Researcher: The target is a response regulator receiver protein from Cytophagales: MADDTRSIWLVDDDEDDLHLIQAAFFRAAPDLAIKALQDGDEVLAQLLSSPELPSLIMLDLNMTRTGGFQVLEAVRSDERYRQLPIVVLTTSTNPADQSRSKSLGASDFYSKPDHFDALTQLCKQLVRHWLSKQVD
The starting nanobody, numbered sequentially along its chain, is: QVQLVESGGGLVQPGGSLRLSCAASRSISNALVSGWYRQAPGKERESVASHLLGGITDYADSVKGRFTISRDNAKNTVYLQMNSLKPEDTAVYYCTTLRVGQTRPSWGQGTQVTVSS

Computed backbone of the complex, before any changes:
Amino acid sequence: MADDTRSIWLVDDDEDDLHLIQAAFFRAAPDLAIKALQDGDEVLAQLLSSPELPSLIMLDLNMTRTGGFQVLEAVRSDERYRQLPIVVLTTSTNPADQSRSKSLGASDFYSKPDHFDALTQLCKQLVRHWLSKQVD
Amino acid sequence: QVQLVESGGGLVQPGGSLRLSCAASRSISNALVSGWYRQAPGKERESVASHLLGGITDYADSVKGRFTISRDNAKNTVYLQMNSLKPEDTAVYYCTTLRVGQTRPSWGQGTQVTVSS
């Protein structure tokens, strides 16, 4: 029963990146539900309206309408989501972005890998760490 | 919703070949992933081969160089050519697709492949 409620939300306004990350998570954990959000403005509203929380949110920083830092701040300001795993996955390699993400409550921070194989390996690691159950 | 039907499984000797087909009820030309998984008795289901949007193919290390995935968009069919088959390739093989906009993939019912002398 708990296994049927596992989901990952991907928040990224780059459609190509969103598709690749979704495919990588499918490769890593084909039984998980993957919800794609292209607008950072939607995240808090979707959390408030959803009957169940995602097991993990993957969050890009560089989005045009509402950036990832603003999403982090908004979500973490609500006590219901204080423990919700939020992992930043972004093109930035800037240590300042990593530090700011952590101070705003990100659970971890990764730069987007250049290759699908590396992205898939990262997704396997994330599933193993945050979703703590057998893949498949 | 996409329906997937696998065919082409069977009994084959070690070193032999099989070609699996997966017919999709809807277009797969824009699928994010079309691929094959397998599950042997008592084991977890594992990825075998995937055809990604953009033409990228991805293979499990255990099958690289022996298996080839391909896709015929006109026939809405995904193929898995399996060469140099080994007893450890024995499993039920499942076709799967993940289309743009889906939150969960579609799965076929599976086709049995048995590699035995």
């Amino acid at each position: 029963m708990a296994d049927d409620t596992r989901s990952i939300w991907l928040v990224d306004d780059d459609e190509d990146d969103l598709h690749l990350i979704q495919a990588a998570f499918f490769r890593a954990a084909p039984d998980l539900a993957i919800k794609a959000l292209q607008d950072g403005d939607e995240v808090l509203a979707q959390l408030l309206s959803s009957p169940e929380l995602p097991s993990l949110i993957m969050l890009d920083l560089n989005m045009t309408r509402t950036g990832g830092f603003q999403v982090l701040e908004a979500v973490r300001s609500d006590e219901r989501y204080r423990q919700l795993p939020i992992v930043v996955l972004t093109t930035s390699t800037n240590p300042a972005d990593q530090s700011r993400s952590k101070s705003l409550g990100a659970s971890d921070f990764y730069s987007k890998p250049d290759h699908f194989d590396a992205l898939t390996q990262l997704c396997k690691q994330l599933v193993r760490h945050w979703l703590s159950k057998q893949v498949d | 919703q996409v329906q997937l039907v696998e065919s082409g499984g069977g009994l084959v000797q070690p070193g032999g070949s099989l070609r699996l087909s997966c017919a999709a009820s809807r277009s797969i030309s824009n699928a994010l992933v079309s691929g094959w998984y397998r599950q042997a008795p008592g084991k977890e289901r594992e990825s075998v081969a995937s055809h990604l949007l953009g033409g990228i193919t991805d293979y499990a290390d255990s099958v690289k160089g022996r298996f080839t995935i391909s896709r015929d968009n006109a026939k809405n069919t995904v193929y898995l050519q399996m060469n140099s088959l080994k007893p450890e390739d024995t499993a039920v093989y499942y076709c799967t697709t993940l289309r743009v906009g889906q939150t969960r993939p579609s799965w076929g019912q599976g086709t049995q492949v048995t590699v035995s002398s």
Where do they meet?

Modeller: At a target helix bearing H19, Q22, A23, F26 and R27, the following loop and strand through I34, the N-terminus, and F116 and D117 on another helix. All structures and binding effects here are computed, with none tested experimentally. The best design so far serves as the template for each swap.

Researcher: Take T103P+P105G in the binder's CDR3. T103 rests on target I34 and shares a backbone hydrogen bond with it, while P105 contacts target F26.

Modeller: Predicted affinity is higher, and this becomes the template. P103 keeps the hydrogen bond, while G105 only grazes F26. The loop may settle more comfortably, but neither swap can be credited alone.

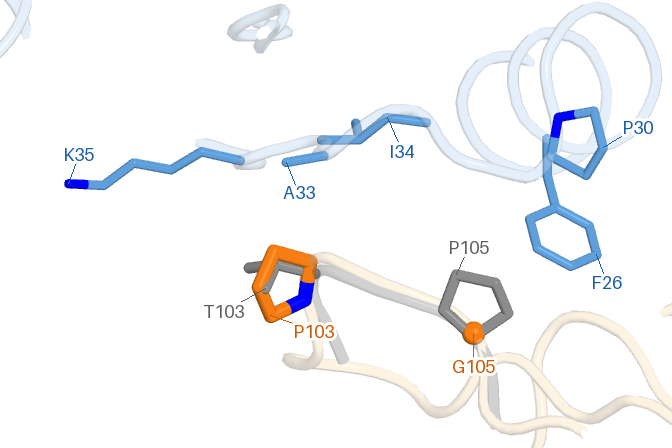
T103P+P105G near target F26 and I34, with old side chains gray, new ones orange and target residues blue. Dashes in these pictures mark polar contacts in a single prediction; the text goes by what most predictions agree on, which may be fewer bonds.

Researcher: What about L52F+G105D? In CDR2, L52 lies against target F116, and G105 brushes F26.

Modeller: Predicted binding is greatly reduced, and no reliable pose emerges. Either the bulkier ring or a charge beside F26 could be responsible.

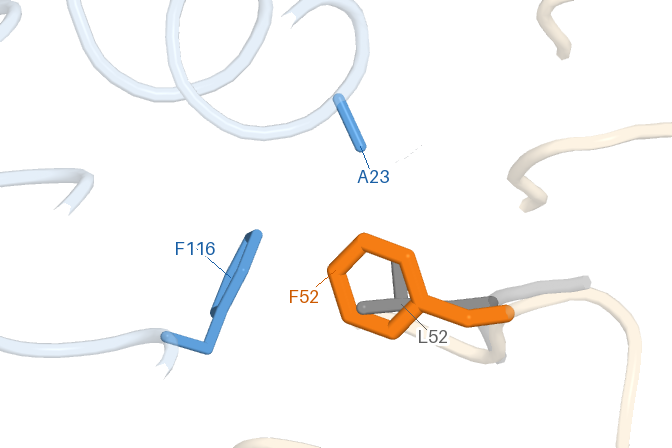
L52F overlaid on the template's pose, beside target A23 and F116.

Researcher: And Q102R+R104Y in CDR3? Q102's backbone hydrogen-bonds to target Q22. R104 bonds to the backbone of target D4 and D31 and leans on A33.

Modeller: It ranks about level, so the template stays. R102 retains the backbone bond, which needs no particular side chain. Y104 keeps only the A33 contact, suggesting arginine's bonds are dispensable here.

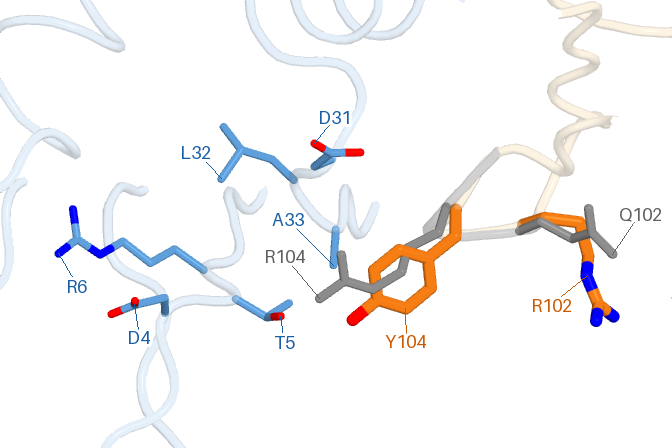
Q102R+R104Y, with target D4, D31 and A33.

Researcher: How does R104K fare, given those same arginine contacts?

Modeller: Predicted affinity is essentially unchanged. Lysine loses the hydrogen bonds but lies along target L32 and A33, which may compensate.

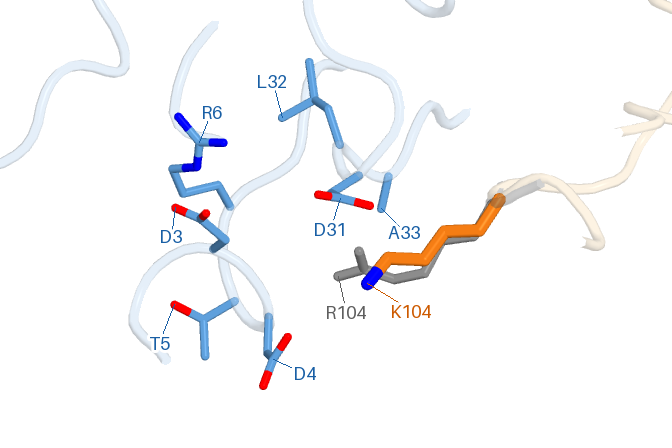
R104K beside target D4, D31, L32 and A33.

Researcher: Consider L52K+D58N in CDR2. Both original residues touch target F116, and D58 forms a salt bridge with R27 while sitting near the like-charged D117.

Modeller: It scores far below the template, with no dependable pose. Asparagine cannot form that salt bridge, and lysine brings charge to a hydrophobic contact. Either could outweigh any relief of repulsion from D117.

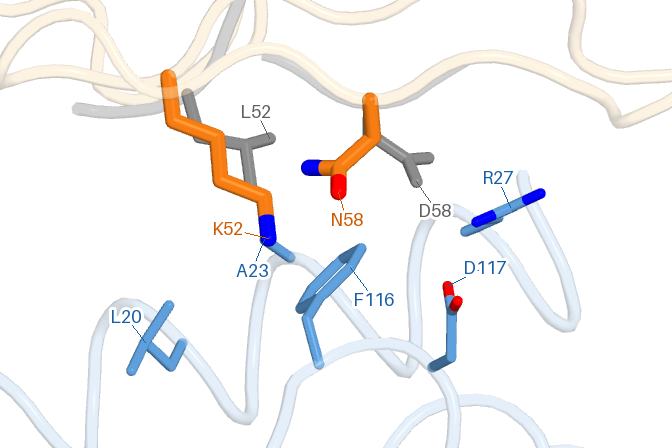
L52K+D58N overlaid on the template's pose, near target R27, F116 and D117.

Researcher: In CDR1, V33 nestles against target A23 and F26. What does V33M do?

Modeller: It is expected to reduce affinity. Methionine keeps F26 but loses A23, and the binder's Y37 loses target P30. The longer chain probably fits poorly against the helix.

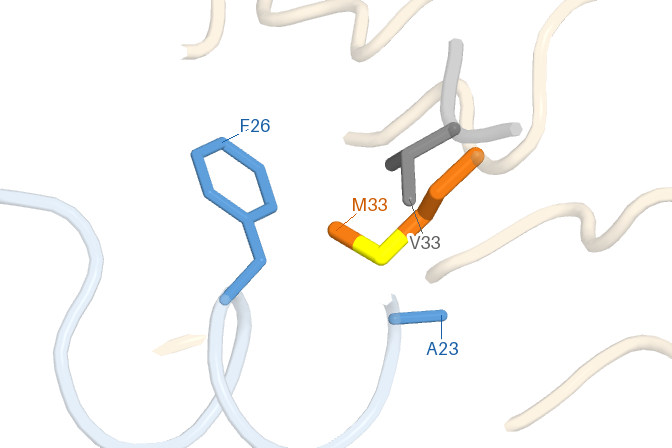
V33M facing target A23 and F26.

Researcher: What of L98P, where the CDR3 leucine covers target Q22 and F26?

Modeller: Predicted affinity is much lower, and the model finds no convincing pose. Proline likely gives up leucine's hydrophobic reach and distorts the loop's backbone.

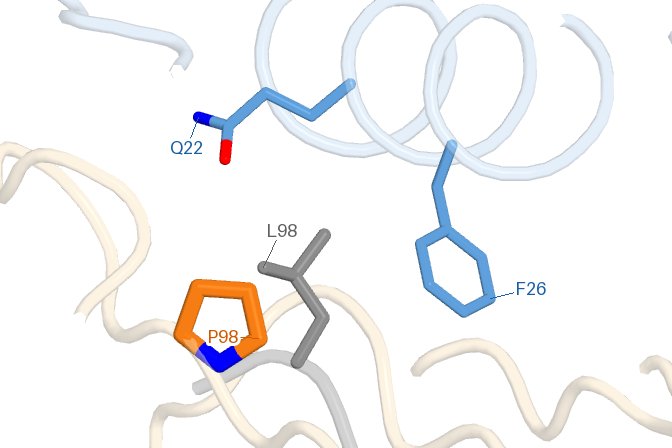
L98P, with target Q22 and F26.

Researcher: Does P103V matter? The proline's contact is its backbone bond to target I34.

Modeller: Predicted binding is about the same. Valine preserves the bond and adds contact with I34, apparently to little benefit.

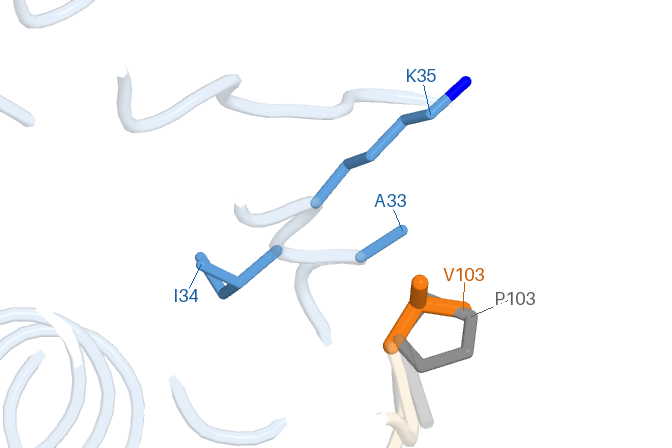
P103V alongside target A33, I34 and K35.

Researcher: And P103L, at that same link to I34?

Modeller: It ranks alongside the template. Leucine keeps the bond and reaches target K35, so there seems to be spare room here.

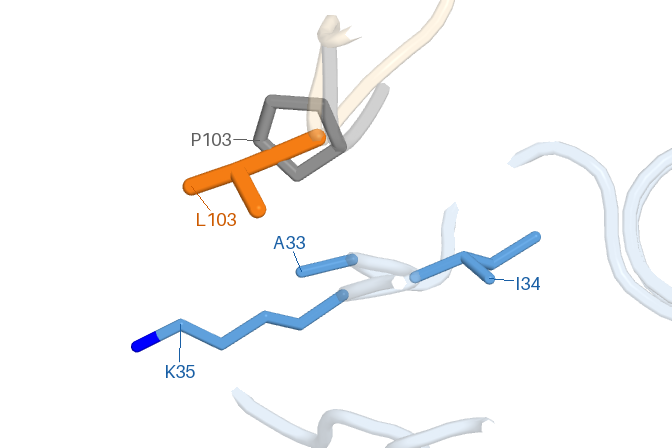
P103L next to target I34 and K35.

Researcher: What happens with R104I, replacing the arginine that meets target D4, D31 and A33?

Modeller: This design ranks lower. Isoleucine merely skims T5, D31 and L32. Lysine and tyrosine also lack the hydrogen bonds but retain A33, so losing that contact is the likelier cause.

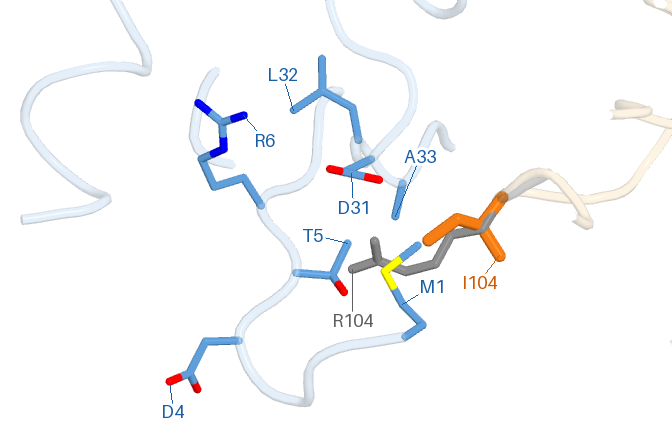
R104I among target T5, D31, L32 and A33.

Researcher: How about L52W, for the leucine against target F116?

Modeller: Predicted binding is reduced. Tryptophan touches A23, R27 and F116, and binder V100 gains target H19. However, binder V33 loses A23 and L53 loses H19, so the large ring may be displacing its neighbours.

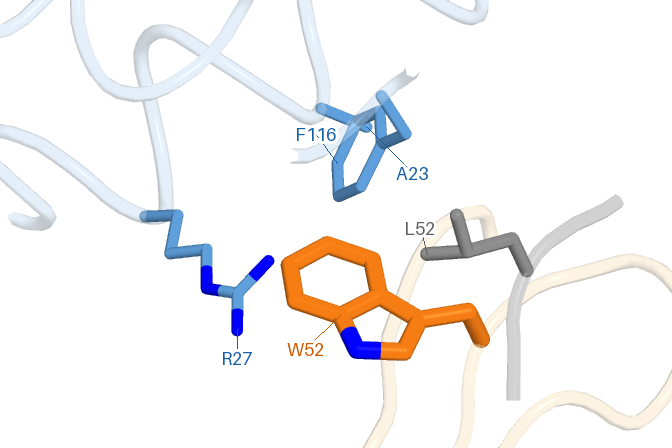
L52W with target A23, R27 and F116.

Researcher: The binder's L32, in CDR1, sits on target H19 and Q22. What about L32I?

Modeller: That swap is expected to enhance affinity and joins the template. Isoleucine holds both contacts and adds A23, although binder L98 and Q102 lose their contacts with Q22. Branching nearer the backbone may suit this helix face.

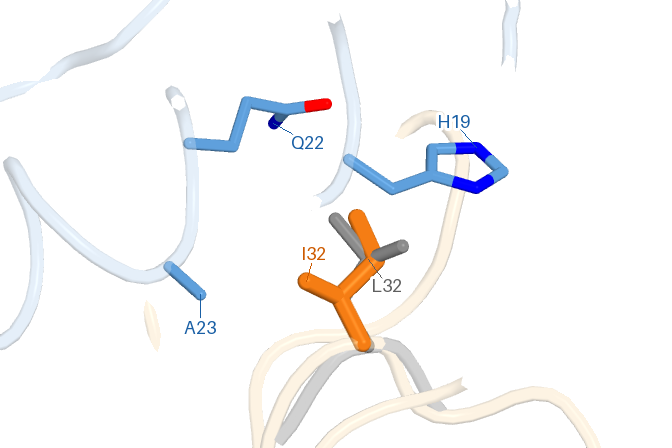
L32I against target H19, Q22 and A23.

Researcher: What does P103S do to the position bonded to target I34?

Modeller: Predicted affinity holds roughly steady. The bond survives with a small polar residue too, consistent with the backbone doing the work.

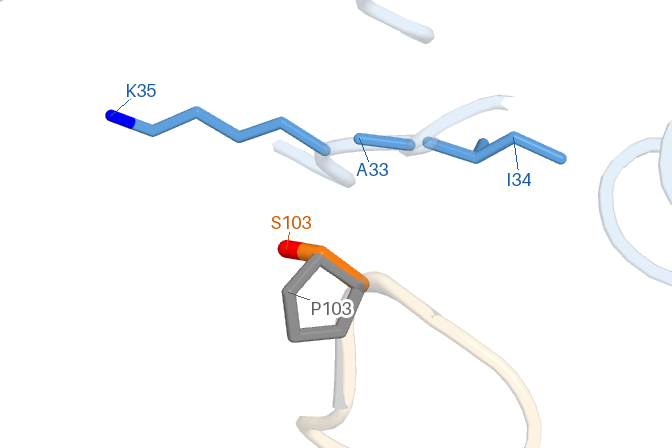
P103S near target A33, I34 and K35.

Researcher: And V33Y, where valine contacts target A23 and F26?

Modeller: It scores below the template. Tyrosine touches both, so the contacts don't explain the drop. As with methionine, size may be the problem.

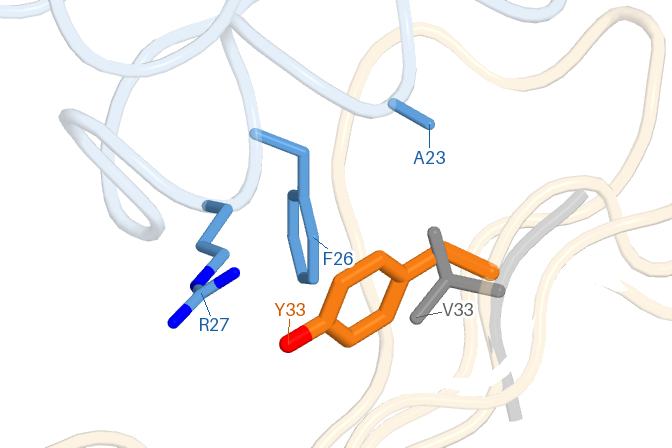
V33Y beside target A23, F26 and R27.

Researcher: In this template L52 touches target A23 as well as F116. How does L52I compare?

Modeller: Predicted binding is improved, and the swap is carried forward. Its partners are the same, so any reason is tentative, but isoleucine may fit more snugly between the helices without adding bulk.

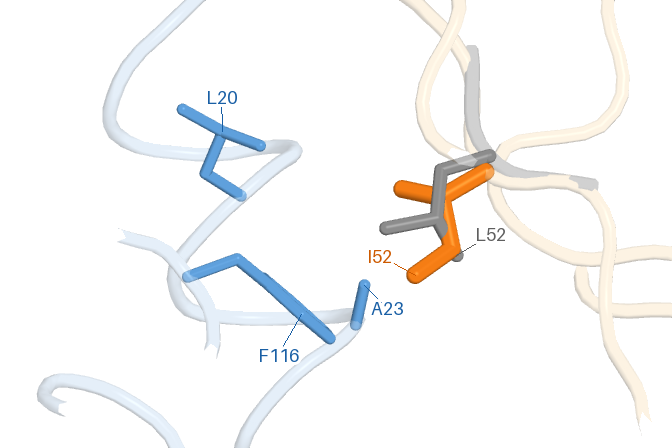
L52I with target L20, A23 and F116.

Researcher: What about P103T, restoring the starting residue at the backbone bond to target I34?

Modeller: It ranks about the same, and proline stays. Threonine keeps the bond and touches I34 and K35, while binder D58 packs less against R27 and W107 loses target M1. This hints that P105G drove the earlier paired gain, though that swap is never examined alone.

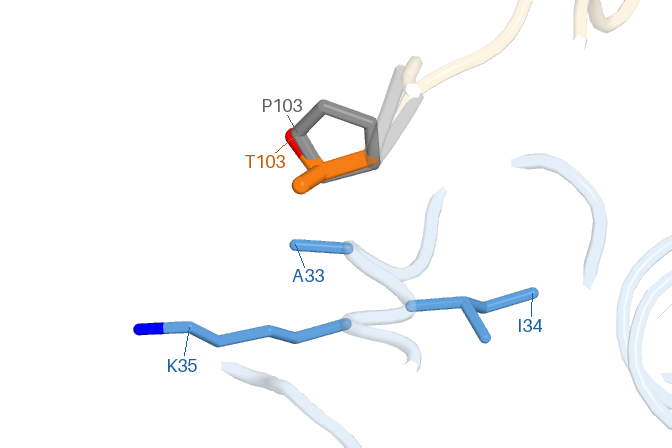
P103T beside target I34 and K35.

Researcher: Which design is best overall?

Modeller: L32I+L52I+T103P+P105G, which ranks far above the start and has a confidently predicted interface: QVQLVESGGGLVQPGGSLRLSCAASRSISNAIVSGWYRQAPGKERESVASHILGGITDYADSVKGRFTISRDNAKNTVYLQMNSLKPEDTAVYYCTTLRVGQPRGSWGQGTQVTVSS

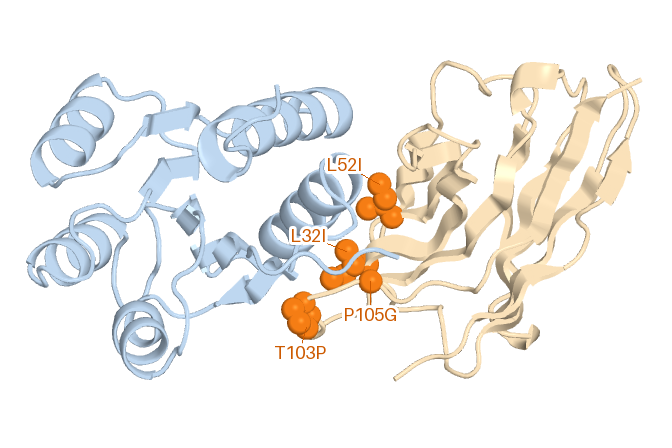
The final complex, with the target pale blue, the binder pale orange and changed side chains as orange spheres.

Researcher: So what does this target want from a binder?

Modeller: The predictions favor compact, branched hydrophobic residues against its helices: binder I32 over H19, Q22 and A23, V33 over A23 and F26, and I52 across A23 and F116. Binder L98 covers F26 together with Y37, T96 and W107. The modelled salt bridges, binder D58 to target R27 and R45 to D31, look worth keeping, though neither is probed alone.

Binder position 103 supplies a backbone bond to I34 and tolerates varied side chains. Position 104 appears to need enough reach to meet A33, as arginine, lysine and tyrosine have, and the favored design carries glycine at 105. The predictions argue against larger residues at 33, tryptophan at 52, proline at 98 and isoleucine at 104, and against the pairs L52F+G105D and L52K+D58N.